# Editing a minibinder against ribosomal protein uL24c

A phenylalanine, the only aromatic residue in a lysine-rich site, lies on a strand of the large ribosomal subunit protein uL24c from Nemaliophycidae. This protein is the target of a 63-residue helical minibinder. All structures here are generated by a model, and all binding outcomes are calculated from them, not measured.

Target sequence: MKSRINKKTKLHVKVGDTVKIISGDYKGQVGQVIQTFSKTHRIIVQNINMKTKHLRPVQEGQSGQIIRKEAPIDSSNVMLYDPETKITSRYRKQKTESGQIQRILIKSN

Starting binder: GDDAPYEEFFRKVEEAIRQAKSREEAEAALRQIADKFGEDGDEREFYYEFALDILKAYLKLNQ

Predicted starting complex, target first:
């Protein structure tokens, strides 16, 4: 009888982080994480993976509308990014003197 | 990106809005569509909010 591993798969990013897209259609772009979906390992990054929907006018004579919204991307396509040094990284957890856990960047560029 | 699921989502959303006889009917249909496209509750809410944005835009066009 085998028990399931109870560890949650952790995202390497959180809301508020600056990330760089390292693969896919948006490679090279930088943005801030605005939402995370930890169960599916997806994230929403500001201005990245914009889906645009052109709405046709319902009534004759009106202009249509355009709706744009950031859609989720796979978190494996991003790395933490330091815009000051332009280094992309993963993070590692490190205990502080008080025993709290912080994230630090792992320089891998 | 992966645009094909969003194209089908938009098509279903627009069809549901066009067929609905009331805002309440539209919102219920949009919830069902979102539930089919999201893999979990958070993604279902993402799709539902996107669908509501589309509905609200169409309602403004009808004013």
């Amino acid at each position: 009888m085998k028990s399931r591993i109870n560890k949650k798969t952790k995202l390497h990013v959180k809301v508020g982080d600056t990330v760089k897209i390292i693969s896919g259609d948006y490679k090279g772009q930088v943005g801030q994480v605005i939402q995370t979906f930890s169960k599916t390992h997806r994230i929403i990054v500001q201005n990245i993976n914009m889906k645009t929907k052109h709405l046709r006018p319902v009534q004759e004579g009106q202009s249509g509308q355009i709706i744009r919204k950031e859609a989720p991307i796979d978190s494996s396509n991003v790395m933490l990014y330091d815009p000051e040094t332009k280094i992309t990284s993963r993070y590692r957890k490190q205990k502080t003197e008080s025993g709290q856990i912080q994230r630090i960047l792992i320089k891998s560029n | 990106g992966d645009d094909a699921p969003y194209e089908e989502f938009f098509r279903k959303v627009e069809e549901a809005i066009r067929q609905a006889k009331s805002r309440e009917e539209a919102e219920a249909a949009l919830r069902q569509i979102a539930d089919k496209f999201g893999e979990d509750g958070d993604e279902r809410e993402f799709y539902y909010e996107f669908a509501l944005d589309i509905l609200k835009a169409y309602l403004k066009l009808n004013q």

At the start, the binder's third helix runs from the target's Phe37, past Pro72 and Ile67, to Leu55 and Val58. Its first helix faces the target's Lys51 and Lys53. Each trial edits the binder and is compared with the parent sequence, the best design up to that point.

## Trial 1: E14W/E39D/F46I

The binder's Glu14, in helix 1, forms a salt bridge with the target's Lys53, while its loop residue Glu39 grazes Thr40 and Arg42. Phe46, in helix 3, lies against the target's Lys69, Glu70, Ala71 and Pro72. The variant is a poorer predicted binder and is dropped. It has no reliable modelled placement, so losing a charge pair and losing an aromatic ring are only candidate explanations.

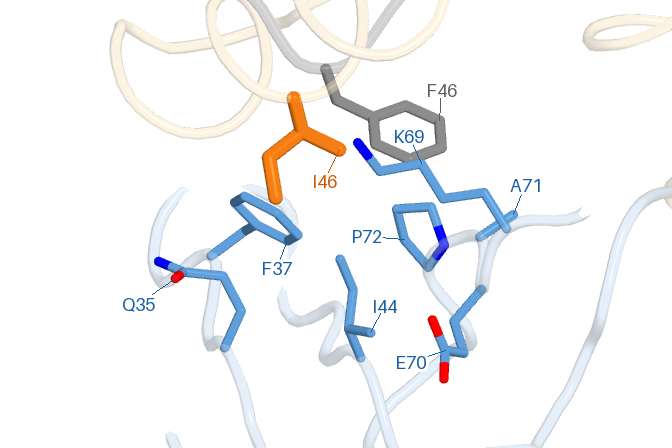
F46I near the target's Phe37, Lys69 and Pro72, with the old side chain gray, the new one orange and target residues blue. In every panel, a dashed line is a polar contact in that particular model; the text goes by what most predictions agree on, which may be fewer bonds.

## Trial 2: E14D/K60L

Binder Glu14 rests against and pairs with target Lys53, and Lys60 in helix 3 only brushes target Gln65. Predicted binding is far stronger, and both edits are kept. Asp14 retains the salt bridge, Leu60 makes no lasting contact, and binder Leu61 gains target Leu55. A shorter acid may hold the lysine with less flexibility, and removing a positive charge may suit this basic target, but the trial does not separate these effects.

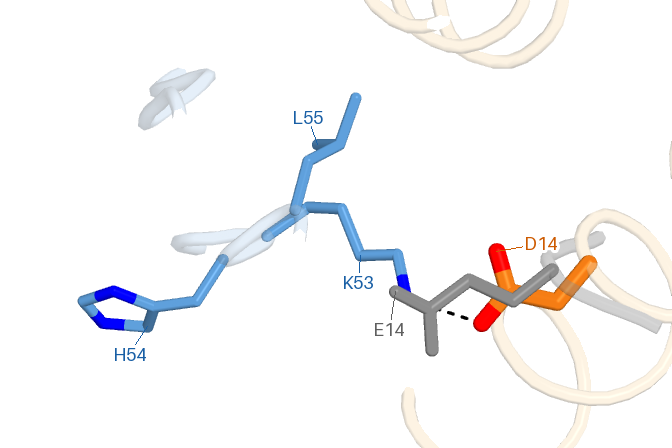
E14D beside the target's Lys53, His54 and Leu55.

## Trial 3: Y6F/E39A/A57F

Binder Tyr6, in helix 1, touches target Lys51 and Ala71, Glu39 now pairs with Arg42, and Ala57 in helix 3 sits against Ile67. This is a much poorer predicted binder, so the parent sequence stands. Phe6 keeps its partners and adds Pro72, Ala39 loses the salt bridge, and Phe57 trades Ile67 for Leu55 and Gln65. Binder Phe10 also leaves target Thr52. The lost charge pair or the bulk at position 57 could be responsible.

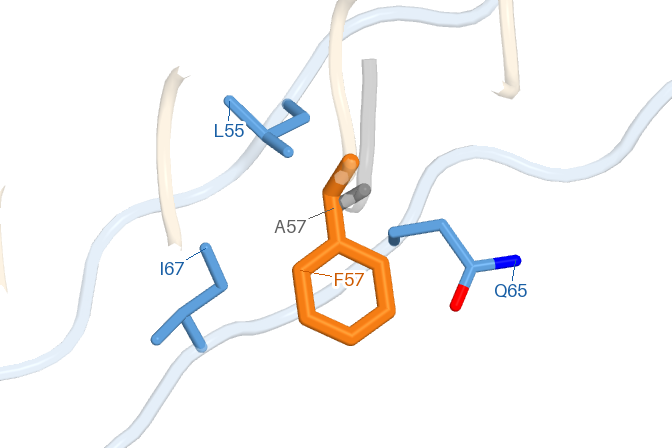
A57F among the target's Leu55, Gln65 and Ile67.

## Trial 4: F50L

Binder Phe50, midway along helix 3, contacts target Lys51 and Lys69. With leucine, predicted binding is far weaker, and the edit is discarded. Leu50 reaches only Lys69. Binder Asp53 loses its salt bridge to that lysine, Phe10 loses Thr52, and Phe46 exchanges Glu70 for Phe37. A broad ring probably spans the hydrocarbon stems of both lysines in a way that leucine cannot.

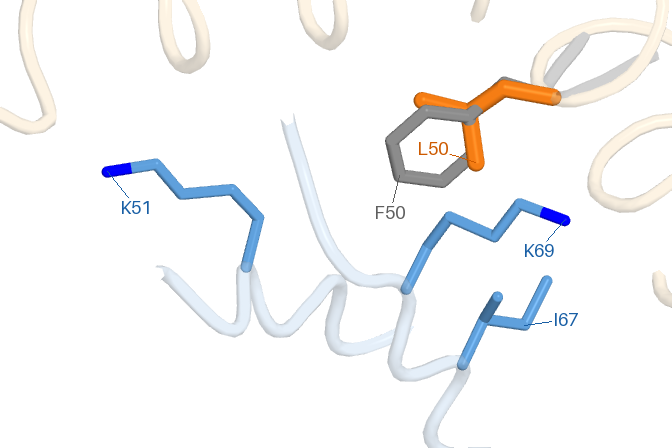
F50L with the target's Lys51, Ile67 and Lys69.

## Trial 5: A34G

Binder Ala34, in helix 2, has no persistent contact with the target. The glycine variant is a better predicted binder and becomes the parent sequence. Gly34 also stays off the interface, but binder Phe46 now meets target Phe37. Removing a methyl group may let the helices settle differently and bring the rings together.

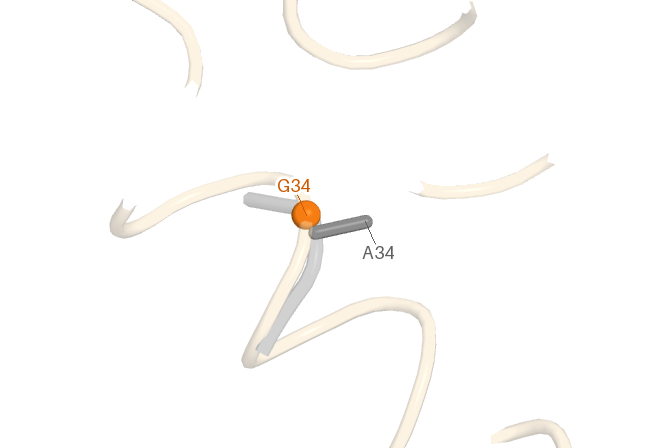
A34G, with no target residue near enough to be shown.

## Trial 6: G1D

The backbone of the binder's N-terminal Gly1 hydrogen-bonds to target Asp25 and Tyr26. Predicted binding weakens, and glycine stays. Asp1 loses these bonds, and binder Asp2 ends up near target Asp25. Repulsion between acids is a likely cause: even a basic target has places that disfavor negative charge.

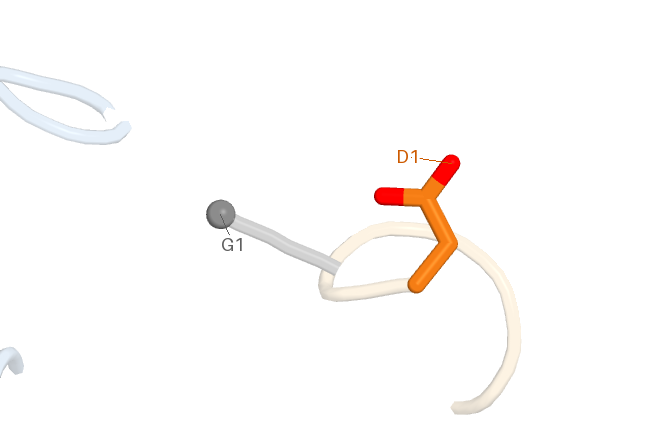
G1D, with the old binder overlaid on the new pose and no target residue close enough to draw.

## Trial 7: D40S/A57E

The binder's loop residue Asp40 touches target Thr40, and Ala57 touches Ile67. The result is a poorer predicted binder, and neither edit is kept. Ser40 shifts to Lys39, Glu57 contacts Leu55 and Ile67, and binder Ile54 gains Ile67. Placing a carboxylate between nonpolar side chains may cost more than the added contacts return, although the lost acid at position 40 could also matter.

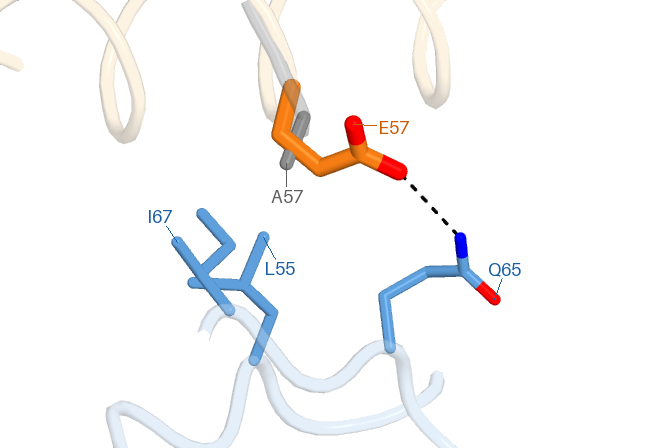
A57E next to the target's Leu55, Gln65 and Ile67.

## Trial 8: R44Q/A51G/N62Q

All three positions are in binder helix 3. Arg44 and Ala51 do not engage the target, and Asn62 just reaches its Val58. Predicted binding is stronger, and all three edits carry forward. None of the new residues holds a contact, but binder Ala57 gains target Gln65 and Leu61 gains Gly64. A small adjustment of the helix or the lower positive charge may explain the benefit, which cannot be assigned to one edit.

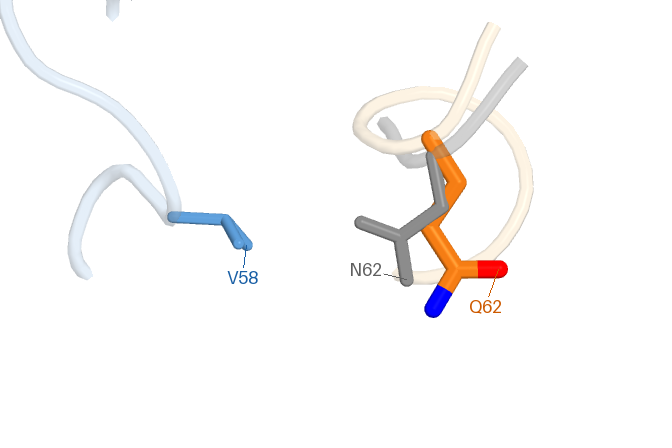
N62Q near the target's Val58.

## Trial 9: D14E/F50L/L61E

Binder Asp14 pairs with target Lys53, and Phe50 spans Lys51 and Lys69. Leu61, late in helix 3, nestles among the target's Leu55, Gln62, Gly64 and Gln65, with a backbone hydrogen bond to Gln62. Predicted binding falls sharply, and the variant is dropped. The model finds no dependable arrangement for the complex. F50L is already unfavorable alone in trial 4, and a charge in place of Leu61 may add to the damage.

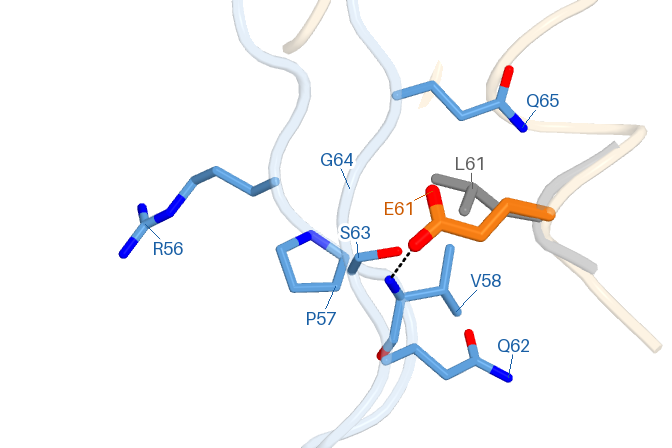
L61E beside the target's Val58, Gln62, Gly64 and Gln65.

## Trial 10: I17F

Binder Ile17, in helix 1, makes no regular contact with the target. Phenylalanine gives a far poorer predicted binder and is not adopted here. The binder's placement becomes uncertain, and contacts do not explain why. The larger ring may disturb helix packing in this particular parent sequence.

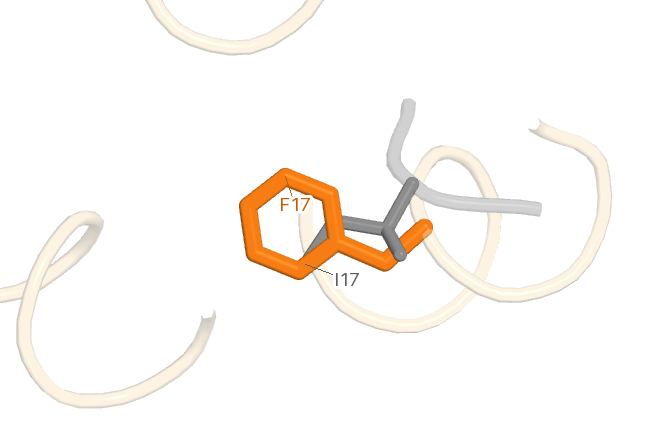
I17F, with no target residue within drawing range.

## Trial 11: D42K

Binder Asp42, early in helix 3, leans on target Phe37. Predicted binding is essentially unchanged, and the parent sequence is retained. Lys42 still touches the ring and adds a hydrogen bond to the backbone of target Thr36. Tolerance of the reversal suggests that this contact depends little on charge.

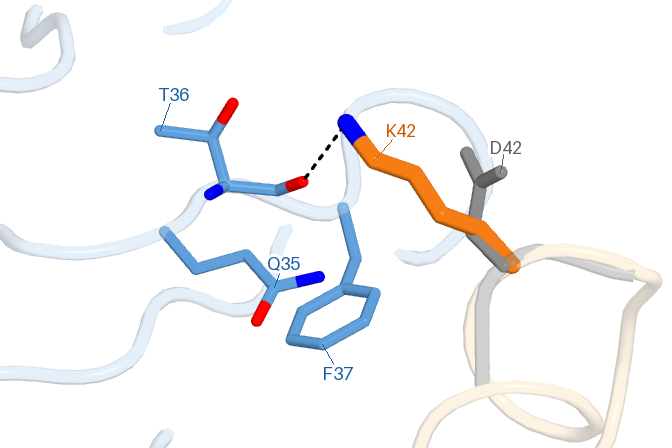
D42K with the target's Gln35, Thr36 and Phe37.

## Trial 12: D3I

Binder Asp3, at the start of helix 1, forms a salt bridge with target Lys51. The isoleucine variant is a poorer predicted binder and is set aside. Ile3 only skims the lysine, and binder Ala57 loses target Gln65. A nonpolar side chain apparently cannot replace an acid's pairing with the lysine's charged tip.

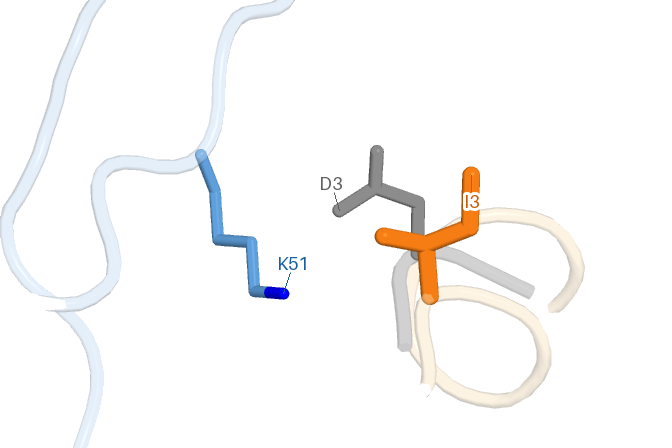
D3I facing the target's Lys51.

## Trial 13: E43G

Binder Glu43, in helix 3, lies against target Phe37, Thr40 and Arg42, hydrogen-bonding to the threonine and pairing with the arginine. Predicted binding is much weaker, so glutamate remains. Gly43 keeps none of these contacts. Binder Tyr6 also loses Ala71, Ala57 loses Gln65, and Asp40 moves from Lys39 to Thr40. Glutamate probably anchors this end of the helix through both its stem and its carboxylate.

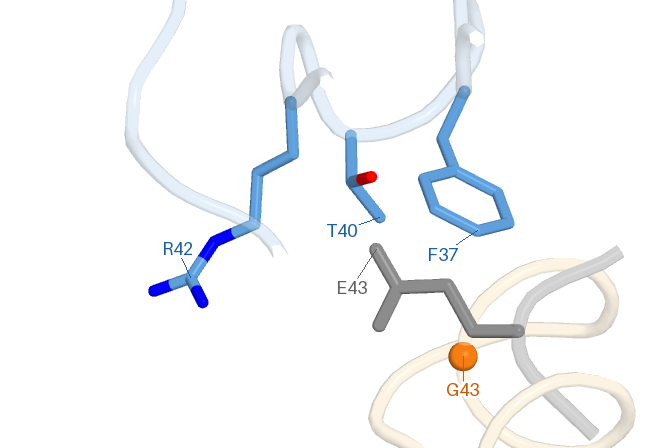
E43G near the target's Phe37, Thr40 and Arg42.

## Trial 14: E39V/D40L/F46M

Binder Glu39 pairs with target Arg42, and Asp40 touches Lys39. Phe46 covers the target's Phe37, Ile44 and the stretch from Lys69 to Pro72. The combination is a far poorer predicted binder and is discarded. Val39 loses contact, Leu40 grazes Thr40, and Met46 retains only Phe37 and Pro72. Binder Asp42 gains target Ser38 and Lys39, while Ala57 and Leu61 each lose a contact. The missing acids and the less complete cover at position 46 are both plausible causes.

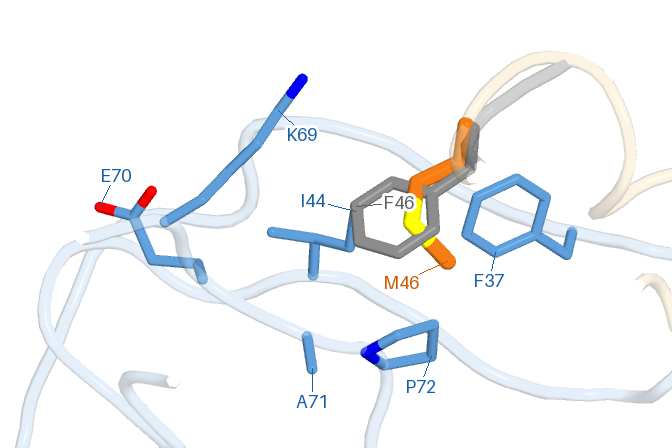
M46 from the F46M edit among the target's Phe37, Ile44, Lys69 and Pro72.

## Trial 15: D14E

Binder Asp14 forms a salt bridge with target Lys53. Restoring glutamate weakens predicted binding, and aspartate stays. Glu14 keeps the bridge and also rests against the lysine. Binder Gln62 gains target Val58, but Ala57 loses Gln65 and Leu61 loses Gly64. The shorter acid seems to give better spacing, which supports a contribution from E14D in trial 2.

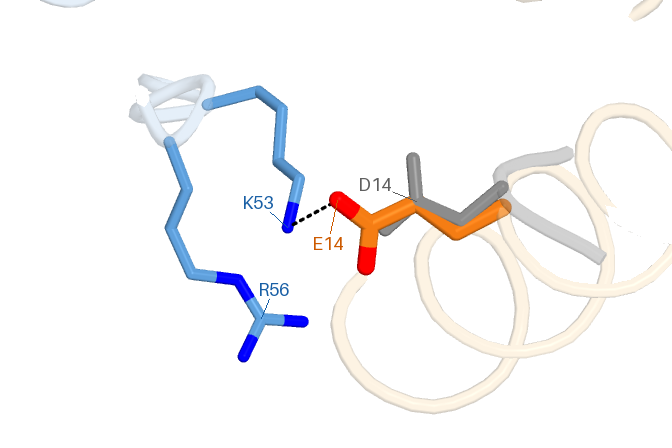
D14E beside the target's Lys53 and Arg56.

## Trial 16: E39V/E43Q/L61I

Binder Glu39 and Glu43 both pair with target Arg42, and Glu43 also engages Phe37 and Thr40. Leu61 contacts Leu55 and the target's turn around Gln62. This variant is a poorer predicted binder and is not kept. Both salt bridges disappear, with Val39 out of contact and Gln43 only lightly touching the target. Ile61 reaches Leu55 and Val58 but loses the backbone hydrogen bond. Either the lost acids or the altered branching at position 61 could account for the decline.

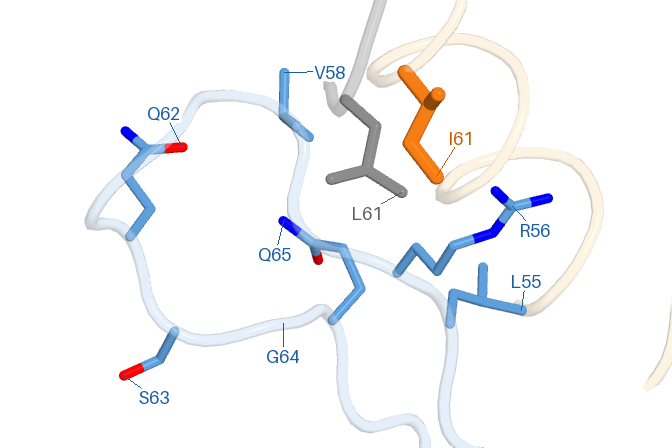
L61I with the target's Leu55, Val58, Gln62 and Gln65.

## Trial 17: P5M/I17F/E39D

Binder Pro5 and Ile17, both in helix 1, have no lasting target contacts, and Glu39 pairs with target Arg42. Predicted binding is stronger, and all three edits are kept. Met5 and Phe17 remain off the interface, while Asp39 preserves the salt bridge. Binder Asp2 gains a hydrogen bond to target Asn49 and a salt bridge to Lys51, Asp40 gains Thr40, and Tyr58 loses Leu55. Replacing proline may reshape the N-terminus, though no variant isolates this. I17F is strongly unfavorable alone in trial 10, so its effect appears to depend on the accompanying edits.

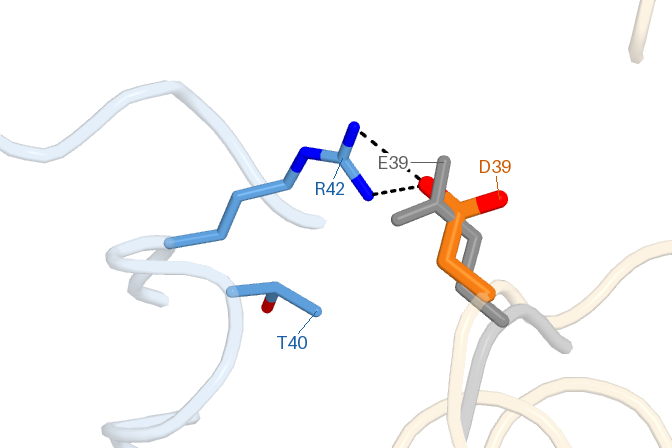
E39D next to the target's Thr40 and Arg42.

## The final design

The trial 17 variant is the best overall. It is a far better predicted binder than the start, has a confidently modelled interface, and carries P5M/E14D/I17F/A34G/E39D/R44Q/A51G/K60L/N62Q.

Final binder: GDDAMYEEFFRKVDEAFRQAKSREEAEAALRQIGDKFGDDGDEQEFYYEFGLDILKAYLLLQQ

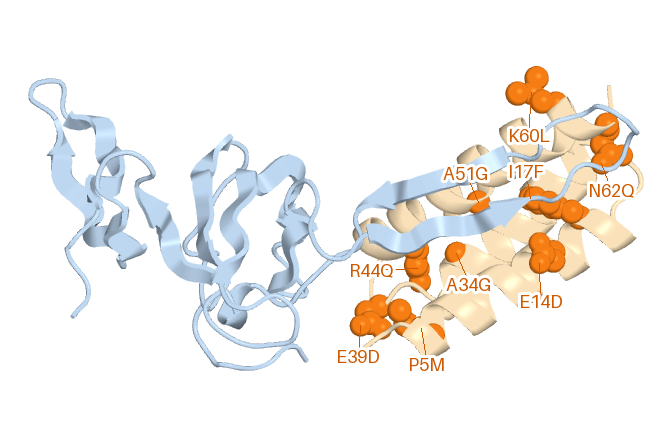
The whole final complex, with the target pale blue, the binder pale orange and side chains that differ from the start as orange spheres.

## What this target wants from a binder

The predictions favor acids placed against specific basic residues. Binder Asp3 meets target Lys51, Asp14 suits Lys53 better than glutamate does, and Glu43 pairs with Arg42 while also engaging Phe37 and Thr40. In the final model, Asp2, Asp39 and Asp53 add bridges to Lys51, Arg42 and Lys69, respectively.

They also favor a nonpolar face on helix 3, with an aromatic ring at position 50 across the target's lysine stems. Phe46 over target Phe37 and Pro72, a small Ala57 by Ile67, and Leu61 by Leu55 and Gln62 appear worth keeping, although these positions change only alongside other edits. Binder Tyr6, Phe10 and Ile54 complete the modelled packing.

The predictions disfavor an acid at position 1 near target Asp25, removal of the acids at 3 or 43, and leucine at 50. Bulk or charge at 57 is also suspect. Edits outside the interface can move predicted binding in either direction, so each needs assessing in the sequence that will carry it.